User: The target is extracellular deoxyribonuclease: MSVRCLALLFLLLAMGAQADAPRTFNEAKKVAWKLYAPQSTEFYCGCKYTGNKVNLSACGYVPRKNAKRAARIEWEHIVPAWQIGHQRQCWQEGGRKNCTRYDPTYQKAEADLHNLVPSIGEVNGDRSNFSFGWLPEQSGQYGSCLTQVDFKAKKVMPRPSIRGMIARTYFYMSKQYGLRLSKQDRQLYEAWNKTYPVQAWERQRNQSVACVMGRGNEFVGPVNLKACG

The starting binder is a nanobody, numbered sequentially along its chain: EVQLVESGGGQVETGGSLRLSCQASGSIFSIDSMAWFRQRPGKEREFVATILLNEPGITYGSSVKGRFTISRDNAKSTVYLQMNSLKPEDTAVYYCYAQLDFDGSWGQGTQVTVSS

The predicted pose of the binder on its target:
């Protein structure tokens, strides 16, 4: 067996071992269900779920208006689909569906697992495409859940333990897909990144997502793609 | 793991006061907030109050606002619920809840009984 034949075999095996990043949002959601199964805790409120169902009373969540939607998991884009796409030609011509169908950059961004988290459906819906930021601390909007939505200000104040992760996700999405951050958003996320340092759960998530995406979020820290199973 | 021990429950007459305590032990540095809930006879568990441990932040349920005060002593890993102007409707088992990053822990509860 020649050295050239061995080299070609190794190249083919290496190419075949690459992670298969999801190509669509529906594929991304299927993978995300598997990724979060060992740690089935939703993003905005820290509530545990089984399958797609949230036991709201166990985590002290109190529905605002829509108890049925609150009791199920929806997949949240941390950087909203609207913010990813609304200034793109595809969106201006035919909205999100047109971008999903015809814009390869939008398709990749919409499917990026670094930007995807499980959420209580009511909070996901109430957030809509609102910006993150600071709000007054006077709420019981969702019971013990520390995430708050201000519909007049169109702003969400997330619970403290996820603020740093949100900031680092915005930096990743901006760099990876060329999304512009406003001056206000950049200042906010720079402050949150500094105030809320990377935690162990965030490093573990970054590694797990990187094994599927073939890349980590560099703003969280290094990953080891050779350790992917 | 976080363990929570409530204390300070008991019997009191209408208009009286009680102070509940909840002491946390174990992996306490991972606690983001602590809260009080109560379960009245035949009712679902309802939210009473929440306090953030590492930054300012207090929230009350509408049925107790103005009568109850939540506070903390981080050095003792303890959260308090001062209950004033107690009514028979406040009779319940009161539970402490600690929220971690992506998990939560419940205490065993302490009975509060408000007699007329």
């Amino acid at each position: 067996m020649s050295v050239r034949c061995l080299a070609l075999l190794f190249l083919l095996l290496a190419m075949g071992a690459q992670a298969d990043a999801p190509r669509t949002f529906n594929e991304a959601k299927k993978v995300a269900w598997k990724l979060y199964a060992p740690q089935s805790t939703e993003f905005y409120c820290g509530c545990k779920y089984t399958g797609n169902k949230v036991n709201l009373s166990a985590c002290g969540y109190v529905p605002r208006k829509n108890a049925k939607r609150a009791a199920r998991i929806e997949w949240e884009h941390i950087v909203p689909a609207w913010q990813i796409g609304h200034q793109r030609q595809c969106w201006q011509e035919g909205g999100r569906k047109n971008c999903t169908r015809y814009d390869p950059t939008y398709q990749k961004a919409e499917a990026d697992l670094h930007n995807l988290v499980p959420s209580i459906g009511e909070v996901n819906g109430d957030r809509s495409n609102f910006s993150f930021g600071w709000l007054p601390e006077q709420s019981g909007q969702y019971g013990s859940c520390l995430t708050q939505v201000d519909f007049k200000a169109k702003k969400v104040m997330p619970r403290p333990s996820i603020r740093g992760m949100i900031a680092r996700t915005y930096f990743y999405m901006s760099k990876q897909y060329g999304l512009r951050l406003s001056k206000q958003d950049r200042q906010l996320y720079e402050a949150w990144n500094k105030t809320y340092p990377v935690q162990a759960w965030e490093r573990q998530r970054n590694q797990s997502v990187a094994c599927v995406m073939g890349r980590g979020n560099e703003f969280v820290g290094p990953v080891n793609l050779k350790a992917c199973g | 793991e976080v363990q929570l021990v409530e204390s300070g429950g008991g019997q009191v007459e209408t208009g009286g006061s009680l102070r509940l305590s909840c002491q946390a032990s174990g992996s306490i540095f991972s606690i983001d907030s602590m809260a009080w809930f109560r379960q009245r006879p035949g009712k679902e568990r309802e939210f009473v109050a929440t306090i953030l441990l590492n930054e300012p932040g207090i929230t009350y349920g509408s049925s107790v606002k103005g009568r109850f005060t939540i506070s903390r002593d981080n050095a003792k890993s303890t959260v308090y619920l001062q209950m004033n102007s107690l009514k028979p409707e406040d009779t319940a088992v009161y539970y402490c809840y600690a929220q971690l990053d992506f998990d939560g822990s419940w205490g065993q509860g302490t009975q509060v009984t408000v007699s007329s």

Expert: All structures and outcomes here are computed predictions, with no experiment behind them.

User: The first step is G104->Y in the binder's CDR3, where glycine has no stable contact with the target. By your best estimate, does it strengthen, weaken or preserve binding?

Expert: It strengthens binding, by this estimate. Y104 lies against the target's K48, A58 and C59, and the binder's Y97 gains a hydrogen bond to the C59 backbone, though its D101 loses hold of target W201. The ring probably covers surface that glycine leaves bare. This variant becomes the template, the best design so far, on which further edits are made.

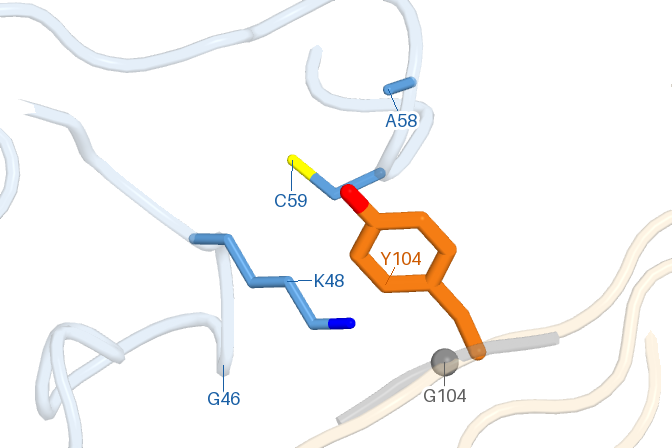
G104->Y near target G46, K48, A58 and C59, with the old side chain gray, the new one orange and target residues blue. Only one of the repeated predictions is pictured each time, with dashes for its possible hydrogen bonds; some don't hold up in repeat predictions, and the text doesn't count them.

User: Next, D32->L in CDR1 comes with Y104->A. D32 hydrogen-bonds to target S161, and Y104 has the contacts just described. How is this variant predicted to fare against the template?

Expert: It fares far worse, with no reliable binding position predicted. Losing either the polar contact or the ring could be responsible, and the pairing hides which. The template stays.

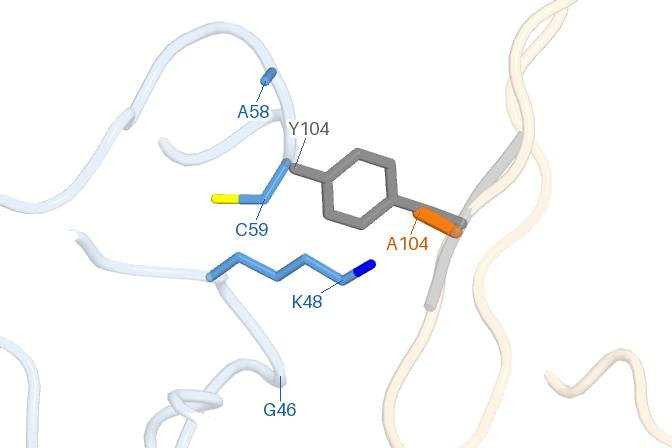
Y104->A near target G46, K48, A58 and C59.

User: Take Y104->L alone, replacing the ring that rests on target K48, A58 and C59. Is it likely to gain or lose affinity?

Expert: It is likely to lose a great deal. Leucine only grazes the target's G46, A58 and C59, and the binder's T59 leaves target Q138 and S139. Being hydrophobic is apparently not enough here, and a broad, flat ring may fit better than a branched chain. The tyrosine stays.

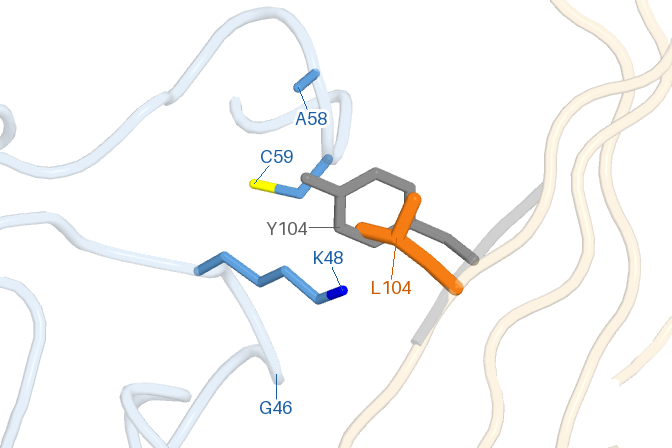
Y104->L beside target G46, K48, A58 and C59.

User: D103 in CDR3 forms a salt bridge with target K48. Is the D103->I variant predicted to bind worse than the template?

Expert: Yes, far worse, and the prediction settles on no convincing complex. Isoleucine cannot pair with lysine's positive charge, which suggests the salt bridge helps anchor this loop. D103 is kept.

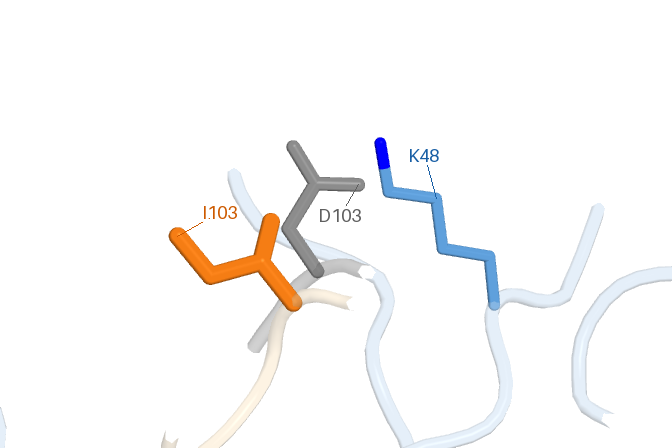
D103->I next to target K48.

User: D32->E lengthens the CDR1 side chain that hydrogen-bonds to target S161. What is your estimate of its effect on binding?

Expert: It strengthens binding, by this estimate. E32 hydrogen-bonds to both the side chain and backbone of the target's S161, forms a salt bridge with R159 and rests against L146. The binder's D101 gives up its own bond to S161. The extra methylene probably brings the same negative charge within reach of the arginine. E32 joins the template.

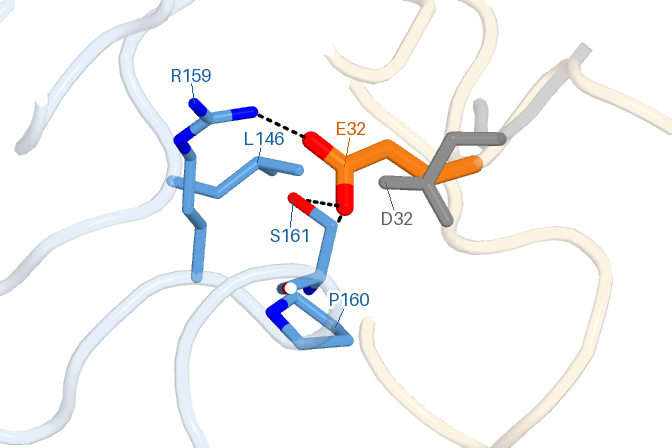
D32->E among target L146, R159, P160 and S161.

User: Now L52->Y in CDR2 comes with Y104->D. L52 sits against target L146 and P160, and Y104 against K48, A58 and C59. How does this variant compare in the predictions?

Expert: It fares far worse, with no trustworthy placement on the target. Tyrosine may crowd position 52, and aspartate cannot supply a ring's packing at 104, but their effects can't be separated. Neither edit is kept.

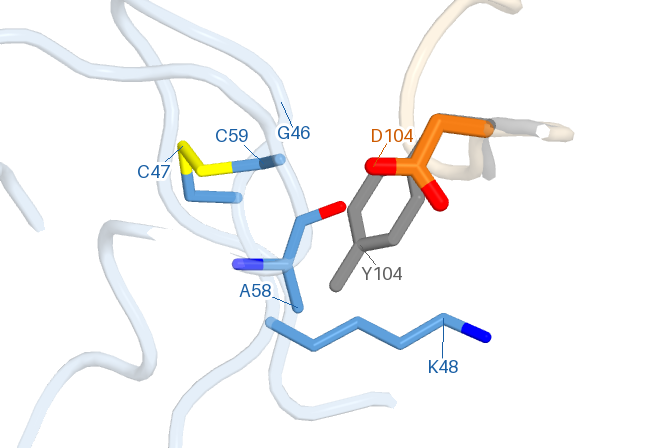
Y104->D near target G46, C47, K48, A58 and C59, with the variant laid onto the earlier design's pose.

User: I58 in CDR2 hydrogen-bonds through its backbone to target E137. Assess whether I58->T is likely to gain or lose affinity.

Expert: Likely neither; affinity probably holds. T58 has no lasting target contact, while the binder's Y104 picks up target C47. The bond to E137 may simply contribute little. With no clear gain, the template keeps I58.

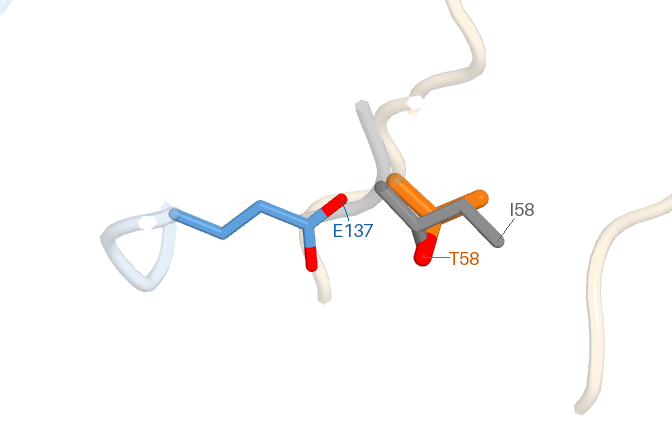
I58->T near target E137.

User: Y104->L comes up again, now with E32 in place, and the tyrosine still lies on target K48, A58 and C59. Is this variant expected to bind worse than the template?

Expert: Yes, worse, though the drop is less severe than before. Leucine holds only target C59, and the binder's S33, F47 and T59 lose contacts with target L146, G140 and Q138, respectively. The result on both templates suggests that the ring helps seat the wider interface. Y104 remains.

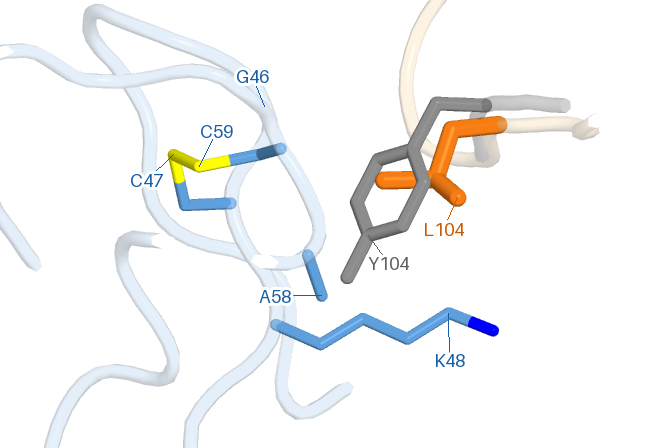
Y104->L beside target G46, C47, K48, A58 and C59.

User: S33 in CDR1 touches target L146. Would you estimate that S33->L strengthens, weakens or preserves binding?

Expert: It weakens binding greatly, by this estimate, and no dependable bound arrangement emerges. Leucine against leucine sounds favorable, but there may be room only for something as small as serine. The template is unchanged.

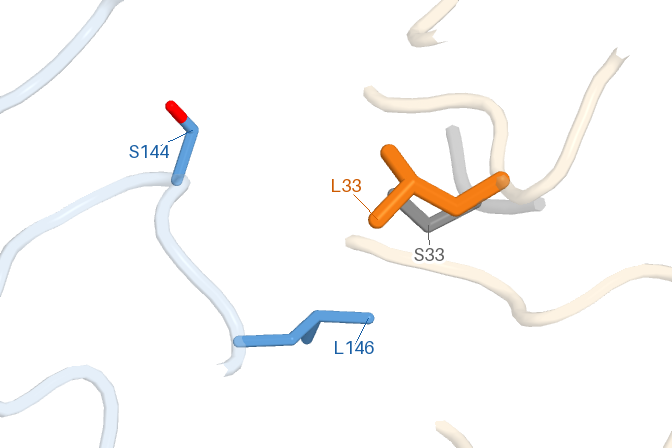
S33->L near target S144 and L146.

User: S33->Y puts a ring in place of that same serine beside target L146. How does it fare in the predictions?

Expert: It fares far worse. Y33 does reach the target's S144 and L146, but the binder's E32 comes off L146, F47 off G140 and T59 off Q138. Bulk here seems to displace other contacts, which fits the leucine result too. S33 stays.

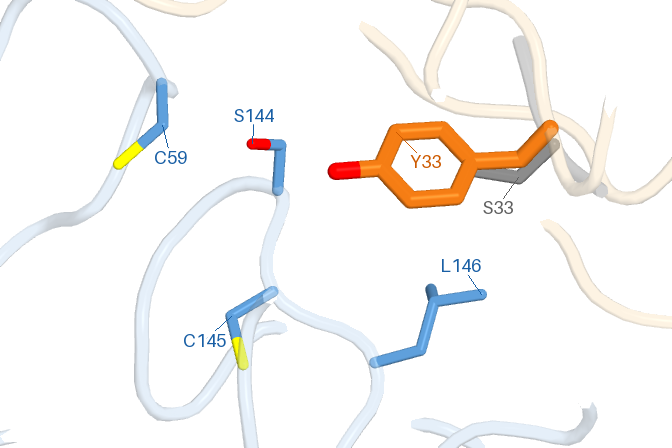
S33->Y among target C59, S144, C145 and L146.

User: E55 in CDR2 lies against target P160, forms a salt bridge with R163 and hydrogen-bonds to Y196. Is E55->L likely to gain or lose affinity?

Expert: It is likely to lose much of it. Leucine keeps the P160 contact but makes neither polar interaction, so the carboxylate is probably what matters most here. The template keeps E55.

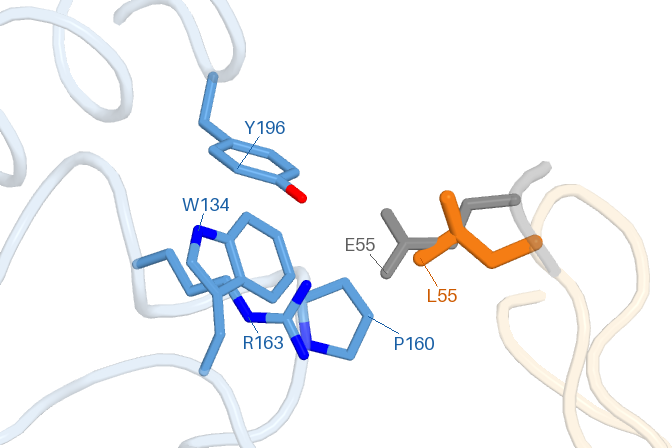
E55->L among target W134, P160, R163 and Y196.

User: L52->F enlarges the CDR2 residue resting on target L146 and P160. Is predicted binding worse than the template's?

Expert: Yes, worse. Phenylalanine touches the same target residues, so the contacts don't explain the drop. The rigid ring may just fit less comfortably. L52 stays.

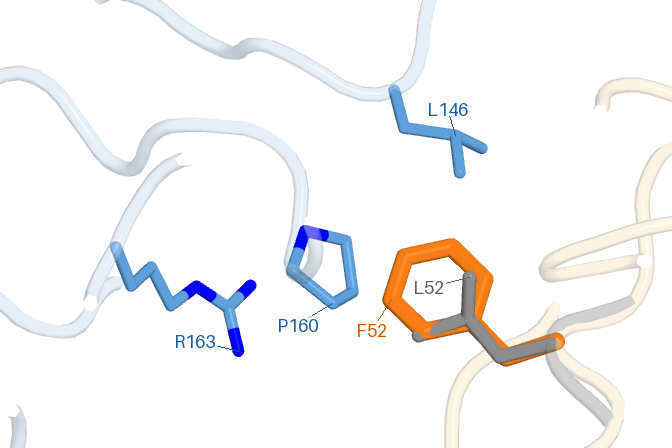
L52->F near target L146, P160 and R163.

User: D101->A and F102->L come together in CDR3. D101 touches target S161 and hydrogen-bonds through its backbone to R159, while F102 lies against target T41 and W201. What do you estimate the pair does to binding?

Expert: It strengthens binding, by this estimate. A101 keeps the backbone bond to R159 and now touches W201. L102 nestles against the target's Q39, T41 and W201, and its backbone hydrogen-bonds to Q39 and T41. The binder's L100 also gains a backbone bond to R159, though its F47 and W106 lose contact with target G140 and G60. Smaller side chains may let the loop settle closer, but neither edit can be credited alone. Both enter the template.

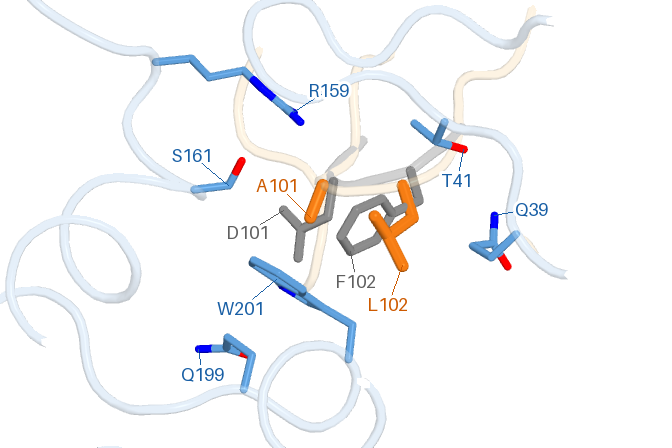
F102->L and D101->A among target Q39, T41, R159, S161, Q199 and W201.

User: T50->H and L52->A are paired in CDR2. T50 only brushes target S144 and L146, while L52 rests on L146 and P160. How is this variant predicted to fare?

Expert: It fares far worse. H50 meets target L146, but A52 makes no stable contact. The binder's F47 also loses target G143 and S144, and its E55 loses P160. Histidine may crowd the interface, alanine may leave a gap, or both. The template stays.

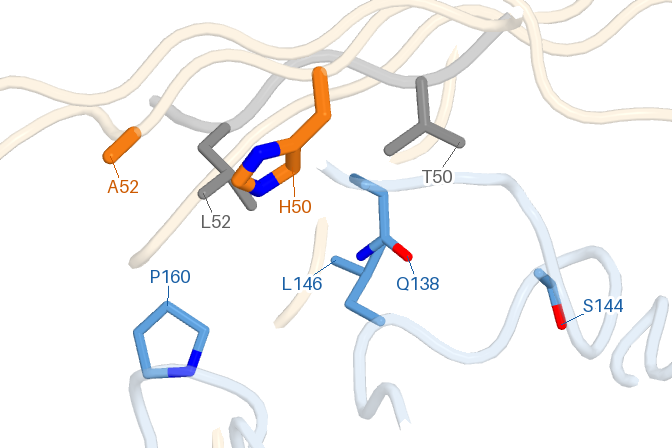
L52->A and T50->H near target Q138, S144, L146 and P160.

User: Which design is best overall, and what does this target want from a binder?

Expert: The best carries D32->E, D101->A, F102->L and G104->Y. It is predicted to bind far better than the start, with a confidently modelled interface: EVQLVESGGGQVETGGSLRLSCQASGSIFSIESMAWFRQRPGKEREFVATILLNEPGITYGSSVKGRFTISRDNAKSTVYLQMNSLKPEDTAVYYCYAQLALDYSWGQGTQVTVSS

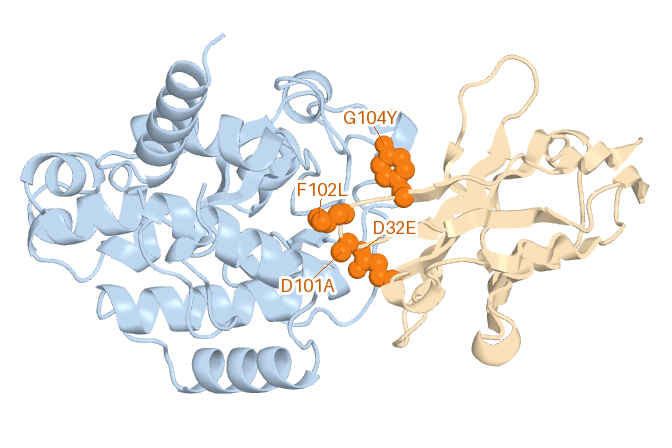
The whole final complex, with the target pale blue, the binder pale orange and side chains that differ from the start as orange spheres.

The predictions favor acidic binder residues facing the target's positive charges: E32 at R159 and S161, E55 at R163 and Y196, and D103 at K48. They also favor tyrosine at binder position 104, spread across target C47, K48, A58 and C59. Around target L146 they prefer modest sizes, with the binder's small S33 and its L52, which also meets P160.

In CDR3, the binder's A101 and L102 are favored as a pair against target W201, with the loop's backbone bonding to Q39, T41 and R159. The binder's F37 and F47 sit around target S144, and its Y97 and W106 at C59 and A58, though no edit probes their importance.

The predictions argue against hydrophobic replacements for E55 or D103, bulk at position 33, phenylalanine at 52 and leucine in place of the ring at 104.